Reading the mutations in a minibinder for a bacterial DUF1499 protein

The target, a bacterial DUF1499 domain-containing protein: MGACPAAPKCVSSDENRPAHKVSPFEIVVPAAEAWRIVRSLVSDLPRTQIVTATSDYIHAECSSRIFGFIDDLELHLRASQGIIAVRSVARLGYSDLGVNRRRVERLRALLRGRGVIK

The starting binder, an 88-residue miniprotein: NILGYSKEELLKLIQEALKSPEARKKLIKVFEAKMEQLKKEGSKRSKRFYRYLKYVKRNVERSLKRGEEEEEYDPDDAHFLESVFFGN

The predicted pose of the binder on its target:
Amino acid sequence: MGACPAAPKCVSSDENRPAHKVSPFEIVVPAAEAWRIVRSLVSDLPRTQIVTATSDYIHAECSSRIFGFIDDLELHLRASQGIIAVRSVARLGYSDLGVNRRRVERLRALLRGRGVIK
Amino acid sequence: NILGYSKEELLKLIQEALKSPEARKKLIKVFEAKMEQLKKEGSKRSKRFYRYLKYVKRNVERSLKRGEEEEEYDPDDAHFLESVFFGN
């Protein structure tokens, strides 16, 4: 997954800068099971389309219906580290007003509710 | 303020536009007024915001032709617009 742009419209678990940093998802089930559940949850998110999915990578586009904003959500399974890395970034604008961080934390809550992550 | 809308009033109009064609029509006029302001400013940042608002306005116009509705506030819809109108 690529680095975040400098603008405050991106968060990533691969970032070291506090303004862009989120925690990765720490898996507590076998990696293949976690990945299957993650793929299912992402595909069920509102207005979300998976555009790439492999055994260890997902790229999804998250769109708004009336105004047409698109954000990119990326997930990378790092089975040897017991984590799923995540990045969420707005394509347009300067500031996302916290939208991408909220998306990641909403996904964390769903995964935690399924018993998949810590 | 744009066309007399405060920040709170604009955010309320954006939320109303999710469900109301009449609110969308009002919002399009607000977008047009802001686009005219940005055009007069002429900076690189203002030109970028102009292009983004043009894109957003076109999507709102298409939603009117299709009769689309959204039941709840979508933070993604609001984040760009608030930044353009009231701060960076």

The site centres on two target loops, one carrying R65, I66 and F67, the other running from L92 to L97. Strands contribute S64, G68, F69, D71 and A90, while R47 in another loop and the helical V99, R102 and R106 complete the surface. It therefore mixes hydrophobic side chains with several positive charges.

Every structure and effect described here is computed, and none is measured. Each variant is compared with the reference, the best design so far, and mutations always refer to the binder. The first reference is the starting design, which the model cannot place on the target with confidence.

1. What happens with L18M in helix 1 and N59R in helix 3? Prediction: the variant is a poorer predicted binder. Methionine keeps position 18 hydrophobic, while arginine brings length and positive charge to position 59. Neither design has a dependable pose, so contacts cannot explain the difference, and the starting design remains the reference.

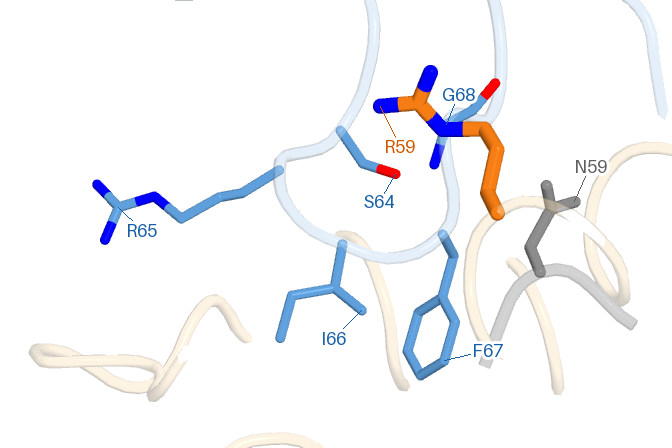
N59R near target residues S64 to G68, with the old side chain in gray, the new one in orange and the target's residues in blue. In every panel, a dashed line is a polar contact in that particular model; the discussion ignores those that don't recur across predictions.

2. How does the binder respond to H79Y, F80Q and S83A, all in helix 4? Prediction: predicted affinity increases greatly, and all three mutations are carried forward. A confident pose appears, with Y79 against target L97 and R102, and A83 against target S95 and L97. Q80 rests on target F69 and V99 and hydrogen-bonds to target D71. Glutamine plausibly suits this mixed patch because its amide offers a hydrogen bond that phenylalanine cannot, though the credit belongs to the three together.

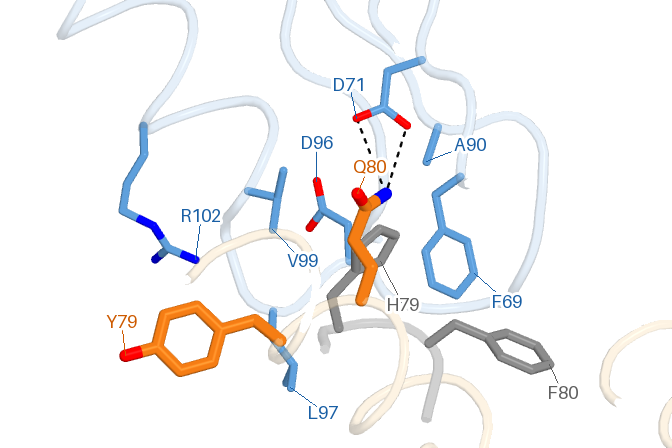
F80Q and H79Y with target F69, D71, L97, V99 and R102.

3. What does N59R do alone, in helix 3 of this reference? Prediction: the variant is predicted to bind much worse. N59 lies against target F67 and G68, and with arginine no reliable pose remains. Glycine has no side chain and lets a partner approach closely, so a long, charged residue may be hard to accommodate there.

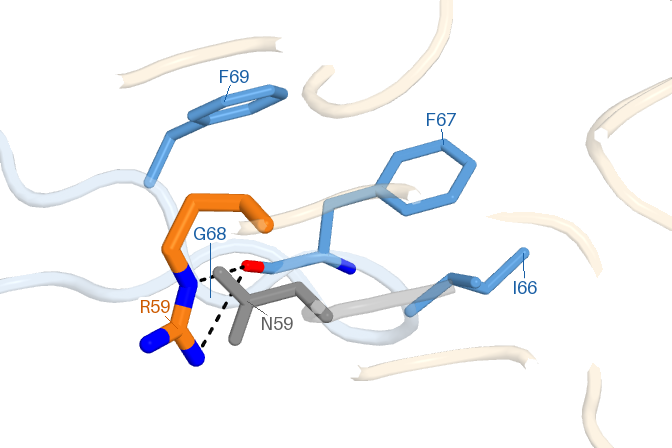
N59R beside target I66, F67, G68 and F69.

4. And N59I, a hydrophobic residue at the same position? Prediction: this is expected to be a far weaker binder. The model again cannot settle on a pose. Since isoleucine is uncharged, charge cannot be the whole explanation for both results. The spot against target F67 and G68 seems to prefer asparagine's compact shape or its polar amide.

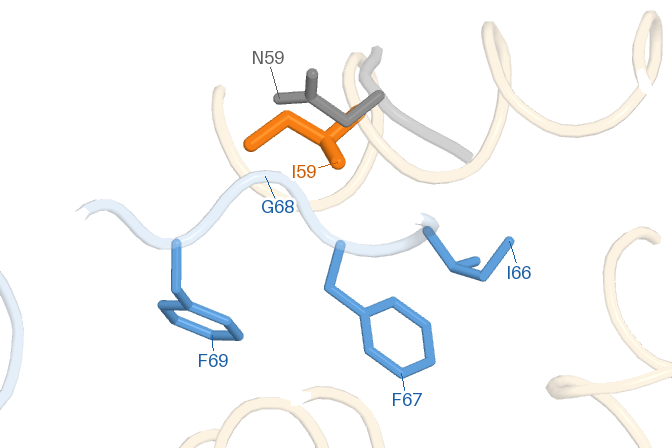
N59I overlaid on the reference pose, beside target I66 to F69.

5. What if N59R is paired with Q80F, restoring the original residue in helix 4? Prediction: predicted affinity decreases sharply. No confident pose is found, and phenylalanine cannot make Q80's hydrogen bond to target D71. However, N59R already has a large effect alone, so this variant says little about position 80.

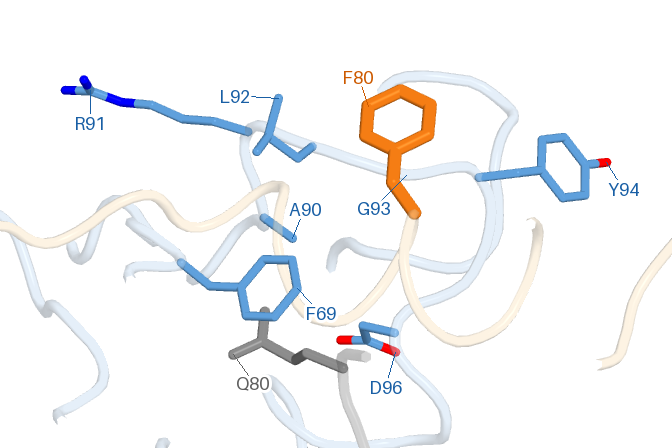
Q80F overlaid on the reference pose, near target F69, A90, L92 and D96.

6. How do E69Y, in the loop before helix 4, and Q80M fare? Prediction: the pair is predicted to diminish binding greatly, and the pose becomes uncertain. In the reference, binder E69 only grazes target R65, whereas Q80 touches target F69, V99 and D71. Methionine is similar to glutamine in length but lacks its amide, making the missing hydrogen bond a reasonable suspect. A contribution from the tyrosine cannot be excluded.

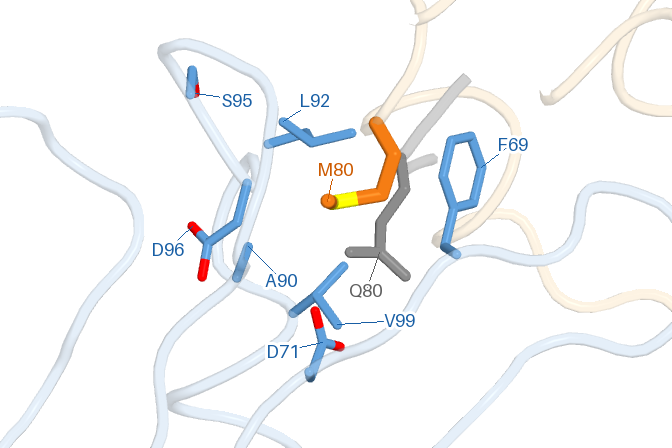
Q80M near target F69, D71, A90 and V99.

7. What follows from V60F in helix 3, E72W in the loop and D77L in helix 4? Prediction: the variant is a much poorer predicted binder, without a reliable pose. In the reference, V60 touches target F67 and E72 forms a salt bridge with target R47. D77 hydrogen-bonds to target S64 and the backbone of target R65, I66 and F67. The new side chains cannot reproduce those acidic interactions and all add bulk, so several causes are possible.

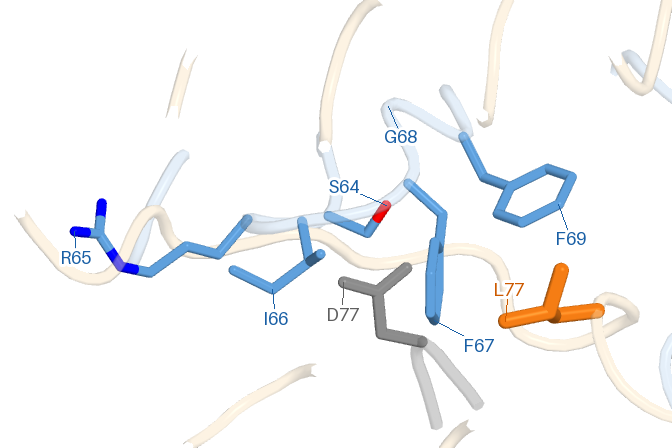
D77L overlaid on the reference pose, beside target S64 to F69.

8. What is the effect of I14F in helix 1? Prediction: it is predicted to boost binding greatly, and it enters the reference. I14 sits against target F67, yet the larger F14 only brushes it. Elsewhere, binder L18 gains contact with target F67, and V60 gains a backbone hydrogen bond with target I66. Binder D77 loses its bonds to the backbone of target I66 and F67, and Y79 loses contact with target R102. The ring's own contact does not explain the gain, which may come from adjusting how the helices hold the target loop.

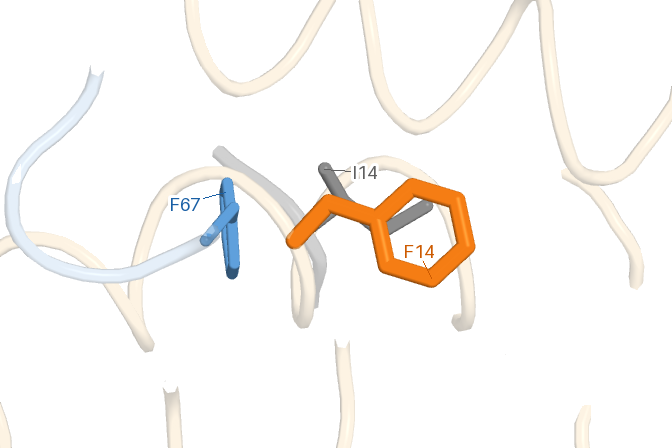
I14F and target F67.

9. How does the design take R24F in helix 2, N59D in helix 3 and E70I in the loop? Prediction: it is expected to be a much weaker binder, and it has no dependable pose. The reference places R24 against target I66, N59 against target F67 and G68, and E70 against target R65. Aspartate keeps asparagine's size but adds a charge, while E70I removes one beside an arginine. Either could be costly, as could R24F.

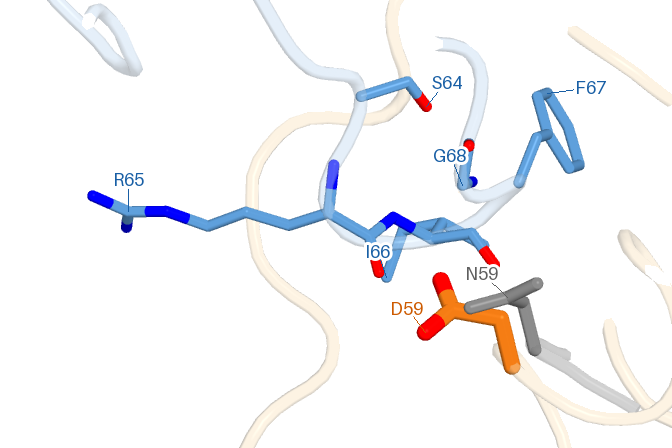
N59D overlaid on the reference pose, near target S64 to G68.

10. What about N59R with D74F in the loop and D76S in helix 4? Prediction: predicted affinity decreases steeply. In the reference, D74 forms salt bridges with target R47 and R106, while D76 pairs with target R102 and R106 and touches target V99. The variant removes both acids and cannot be placed confidently. Losing them probably matters, but the presence of N59R prevents a clean test.

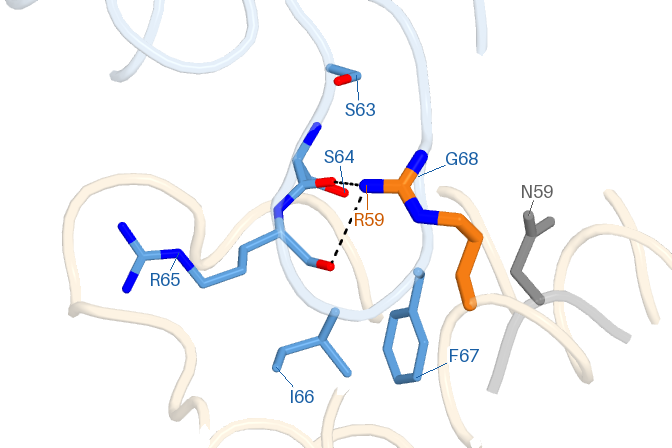
N59R near target S63 to G68.

11. What comes of Q15M and L18Q, both in helix 1? Prediction: the variant is predicted to bind better and becomes the reference. Position 15 has no consistent target contact before or after. L18 touches target I66 and F67, whereas Q18 keeps only F67. In the binder's loop, E68 gains contact with target R65, E69 gains a backbone hydrogen bond to it, and E70 meets target R47. Binder R66 loses a bond to the backbone of target R65, and A83 leaves target D96. A better-seated acidic loop may explain the gain, though neither mutation is isolated.

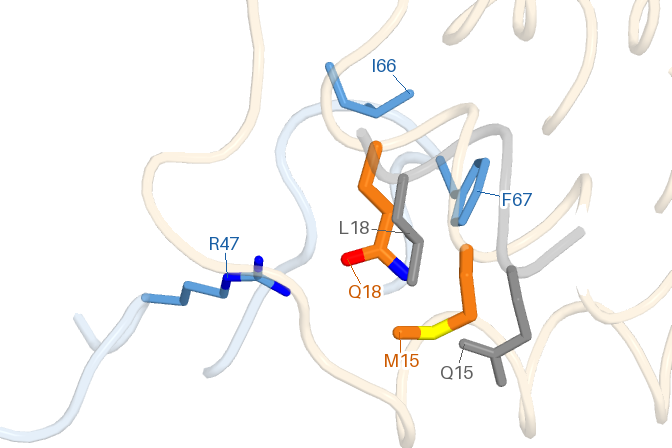
L18Q and Q15M with target R47, I66 and F67.

12. How do S46A in helix 3, D74N in the loop and N88Q at the C-terminus affect the design? Prediction: it is predicted to bind far worse. Position 46 stays clear of the target. Neutral N74 loses D74's salt bridge to target R47, and binder E70 and E72 also let go of that arginine. Q88 merely grazes target Y94, where N88 makes a backbone hydrogen bond with target S95. New contacts from Y52 and D77 to target F69 apparently do not compensate.

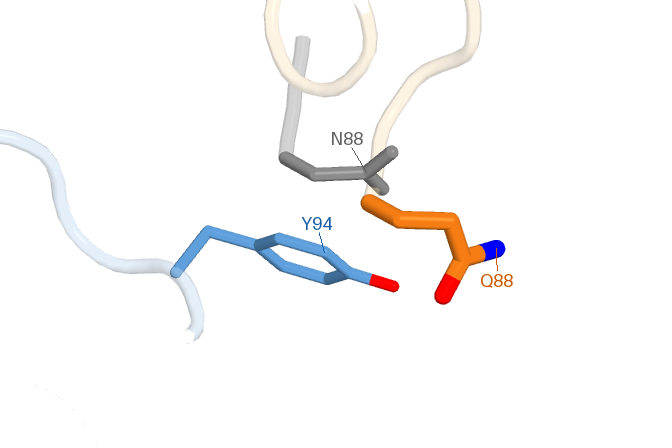
N88Q near target Y94, with the reference binder overlaid on the variant's pose.

13. What if N88Q is instead combined with K39E in helix 2? Prediction: this makes a poorer predicted binder. Neither residue at position 39 touches the target steadily, and Q88 again lacks the backbone bond to target S95. Binder Q18 trades its contact with target F67 for a backbone hydrogen bond to target R65. V60 loses its bond to target I66, and binder R24 approaches the like-charged target R65. The shifts are widespread, so neither mutation can be singled out.

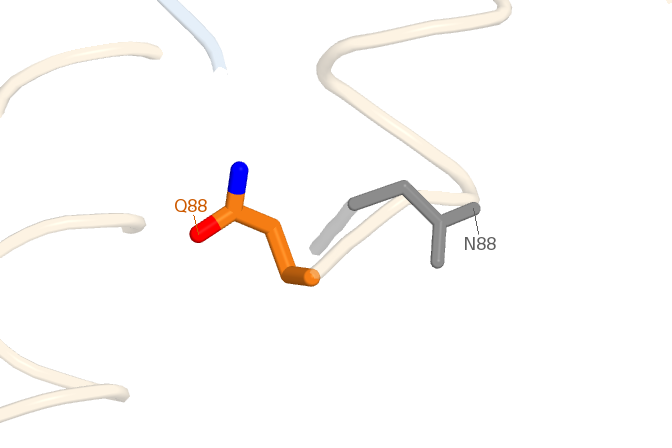
N88Q with the reference binder overlaid on the variant's pose, and no target residue near enough to draw.

14. What do V56I in helix 3 and V84Y in helix 4 do? Prediction: predicted affinity decreases. I56 keeps valine's contacts with target F67 and F69, and Y84 reaches beyond target F69 to L92 and G93. However, binder Y52 loses target G93, Y55 loses target L92, and Q18 loses target F67. The new tyrosine may be displacing neighbours that already cover this surface, a reminder that one residue's extra contacts can come at others' expense.

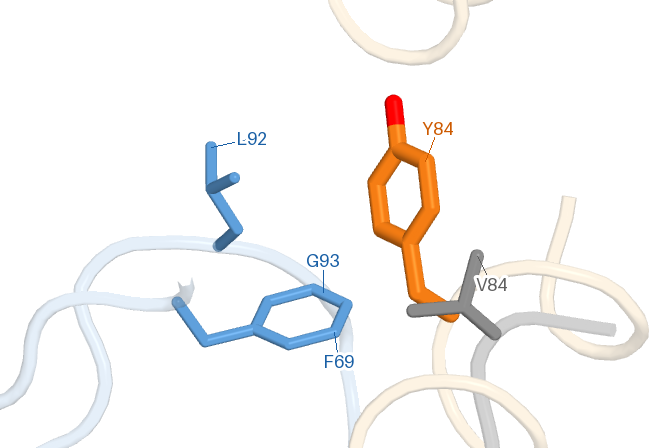
V84Y with target F69, L92 and G93.

15. How does the binder's loop respond to E71V and D74N? Prediction: together they are predicted to diminish binding sharply, leaving no trustworthy pose. Binder E71 has only a glancing contact with target R65 in the reference, but D74 forms a salt bridge with target R47. Both variants containing D74N show large predicted losses, suggesting that this charge matters, although the mutation is never tested alone.

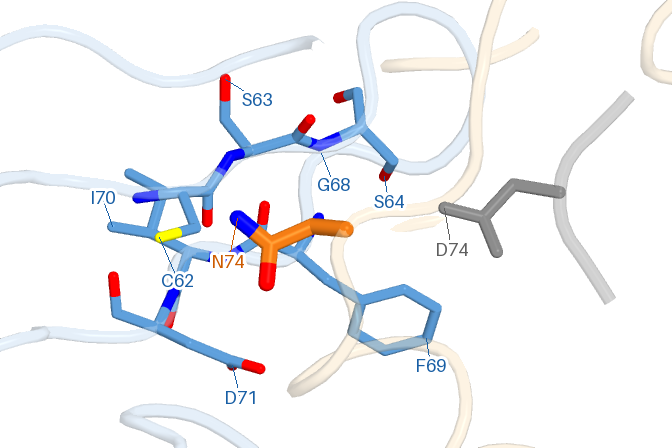
D74N overlaid on the reference pose, with target C62 to S64 and G68 to D71.

16. What results from R48Y in helix 3, E69H in the loop and A83S in helix 4? Prediction: the variant is expected to be a weaker binder. Position 48 still only skims target Y94, now also G93, and H69 preserves the backbone bond to target R65. S83 stays against target L97 and adds a hydrogen bond to the backbone of target S95, while binder N88 loses its own bond there. Q18 gains a hydrogen bond to target R47. These exchanges do not clearly explain the decline.

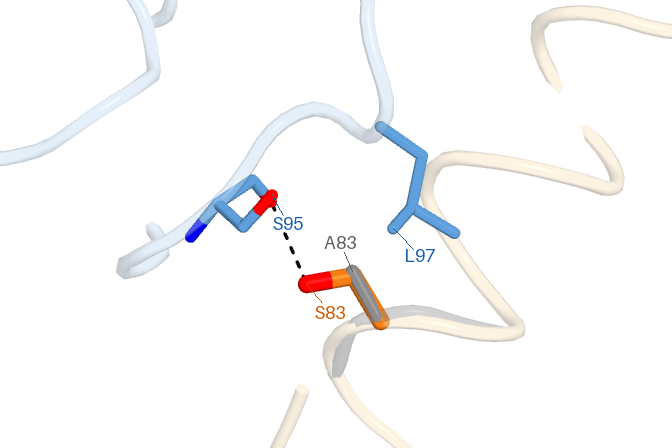
A83S with target S95 and L97.

17. What happens with Q18N in helix 1 and E72P in the loop? Prediction: the variant is predicted to bind much worse, and its pose shifts. The shorter N18 leaves target F67 and makes a backbone hydrogen bond to target R65. P72 loses E72's backbone bond to target R47, perhaps because proline restricts the loop and has no backbone NH. Binder E71 gains a salt bridge to target R47, but E70 loses contact with it, and Y52 and Y55 leave target G93 and L92.

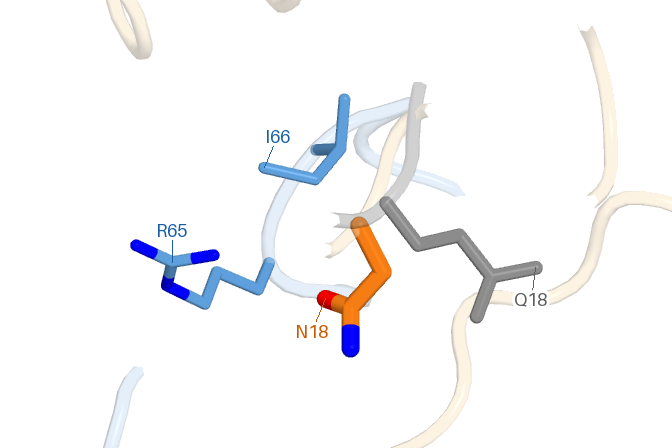
Q18N near target R65 and I66, with the reference binder overlaid on the variant's pose.

The best design overall is variant 11, which carries I14F, Q15M, L18Q, H79Y, F80Q and S83A. It has a confidently modelled interface and is a far better predicted binder than the starting design.

Its sequence: NILGYSKEELLKLFMEAQKSPEARKKLIKVFEAKMEQLKKEGSKRSKRFYRYLKYVKRNVERSLKRGEEEEEYDPDDAYQLEAVFFGN

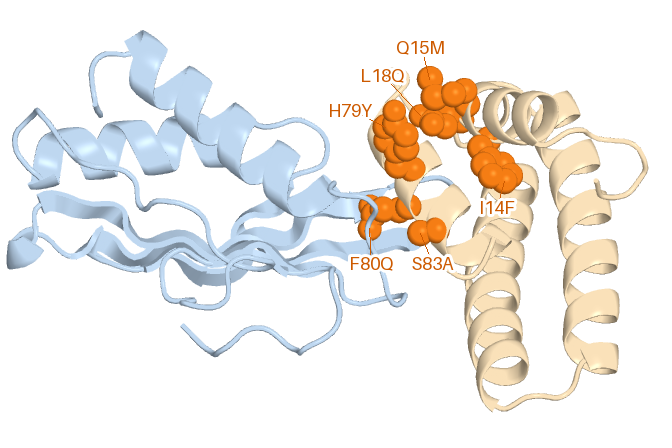
The whole final complex, with the target in pale blue, the binder in pale orange and side chains that differ from the start as orange spheres.

The predictions favor a binder that surrounds target F67 and F69 with modestly sized side chains: A17, Q18, L27, V56, V60, L81 and V84. Binder N59, against target F67 and G68, is best left as asparagine, since arginine and isoleucine each bring a large predicted loss alone. Phenylalanine is favored over isoleucine at position 14, apparently for an indirect reason.

On helix 4, the favored combination is an aromatic Y79 against target L97 and R102, a small A83 against target L97, and a Q80 that both packs and hydrogen-bonds to target D71. Binder Y52 and Y55 cover the area around target L92 and G93, and N88 makes a backbone bond with target S95.

The target's arginines appear to call for acids: binder E70, D74 and D77 for target R47, and binder D76 for target R102 and R106. Although the evidence comes from combined mutations, the predictions argue against neutralizing these acids, putting proline at position 72, lengthening N88 or adding bulk at positions 56 and 84.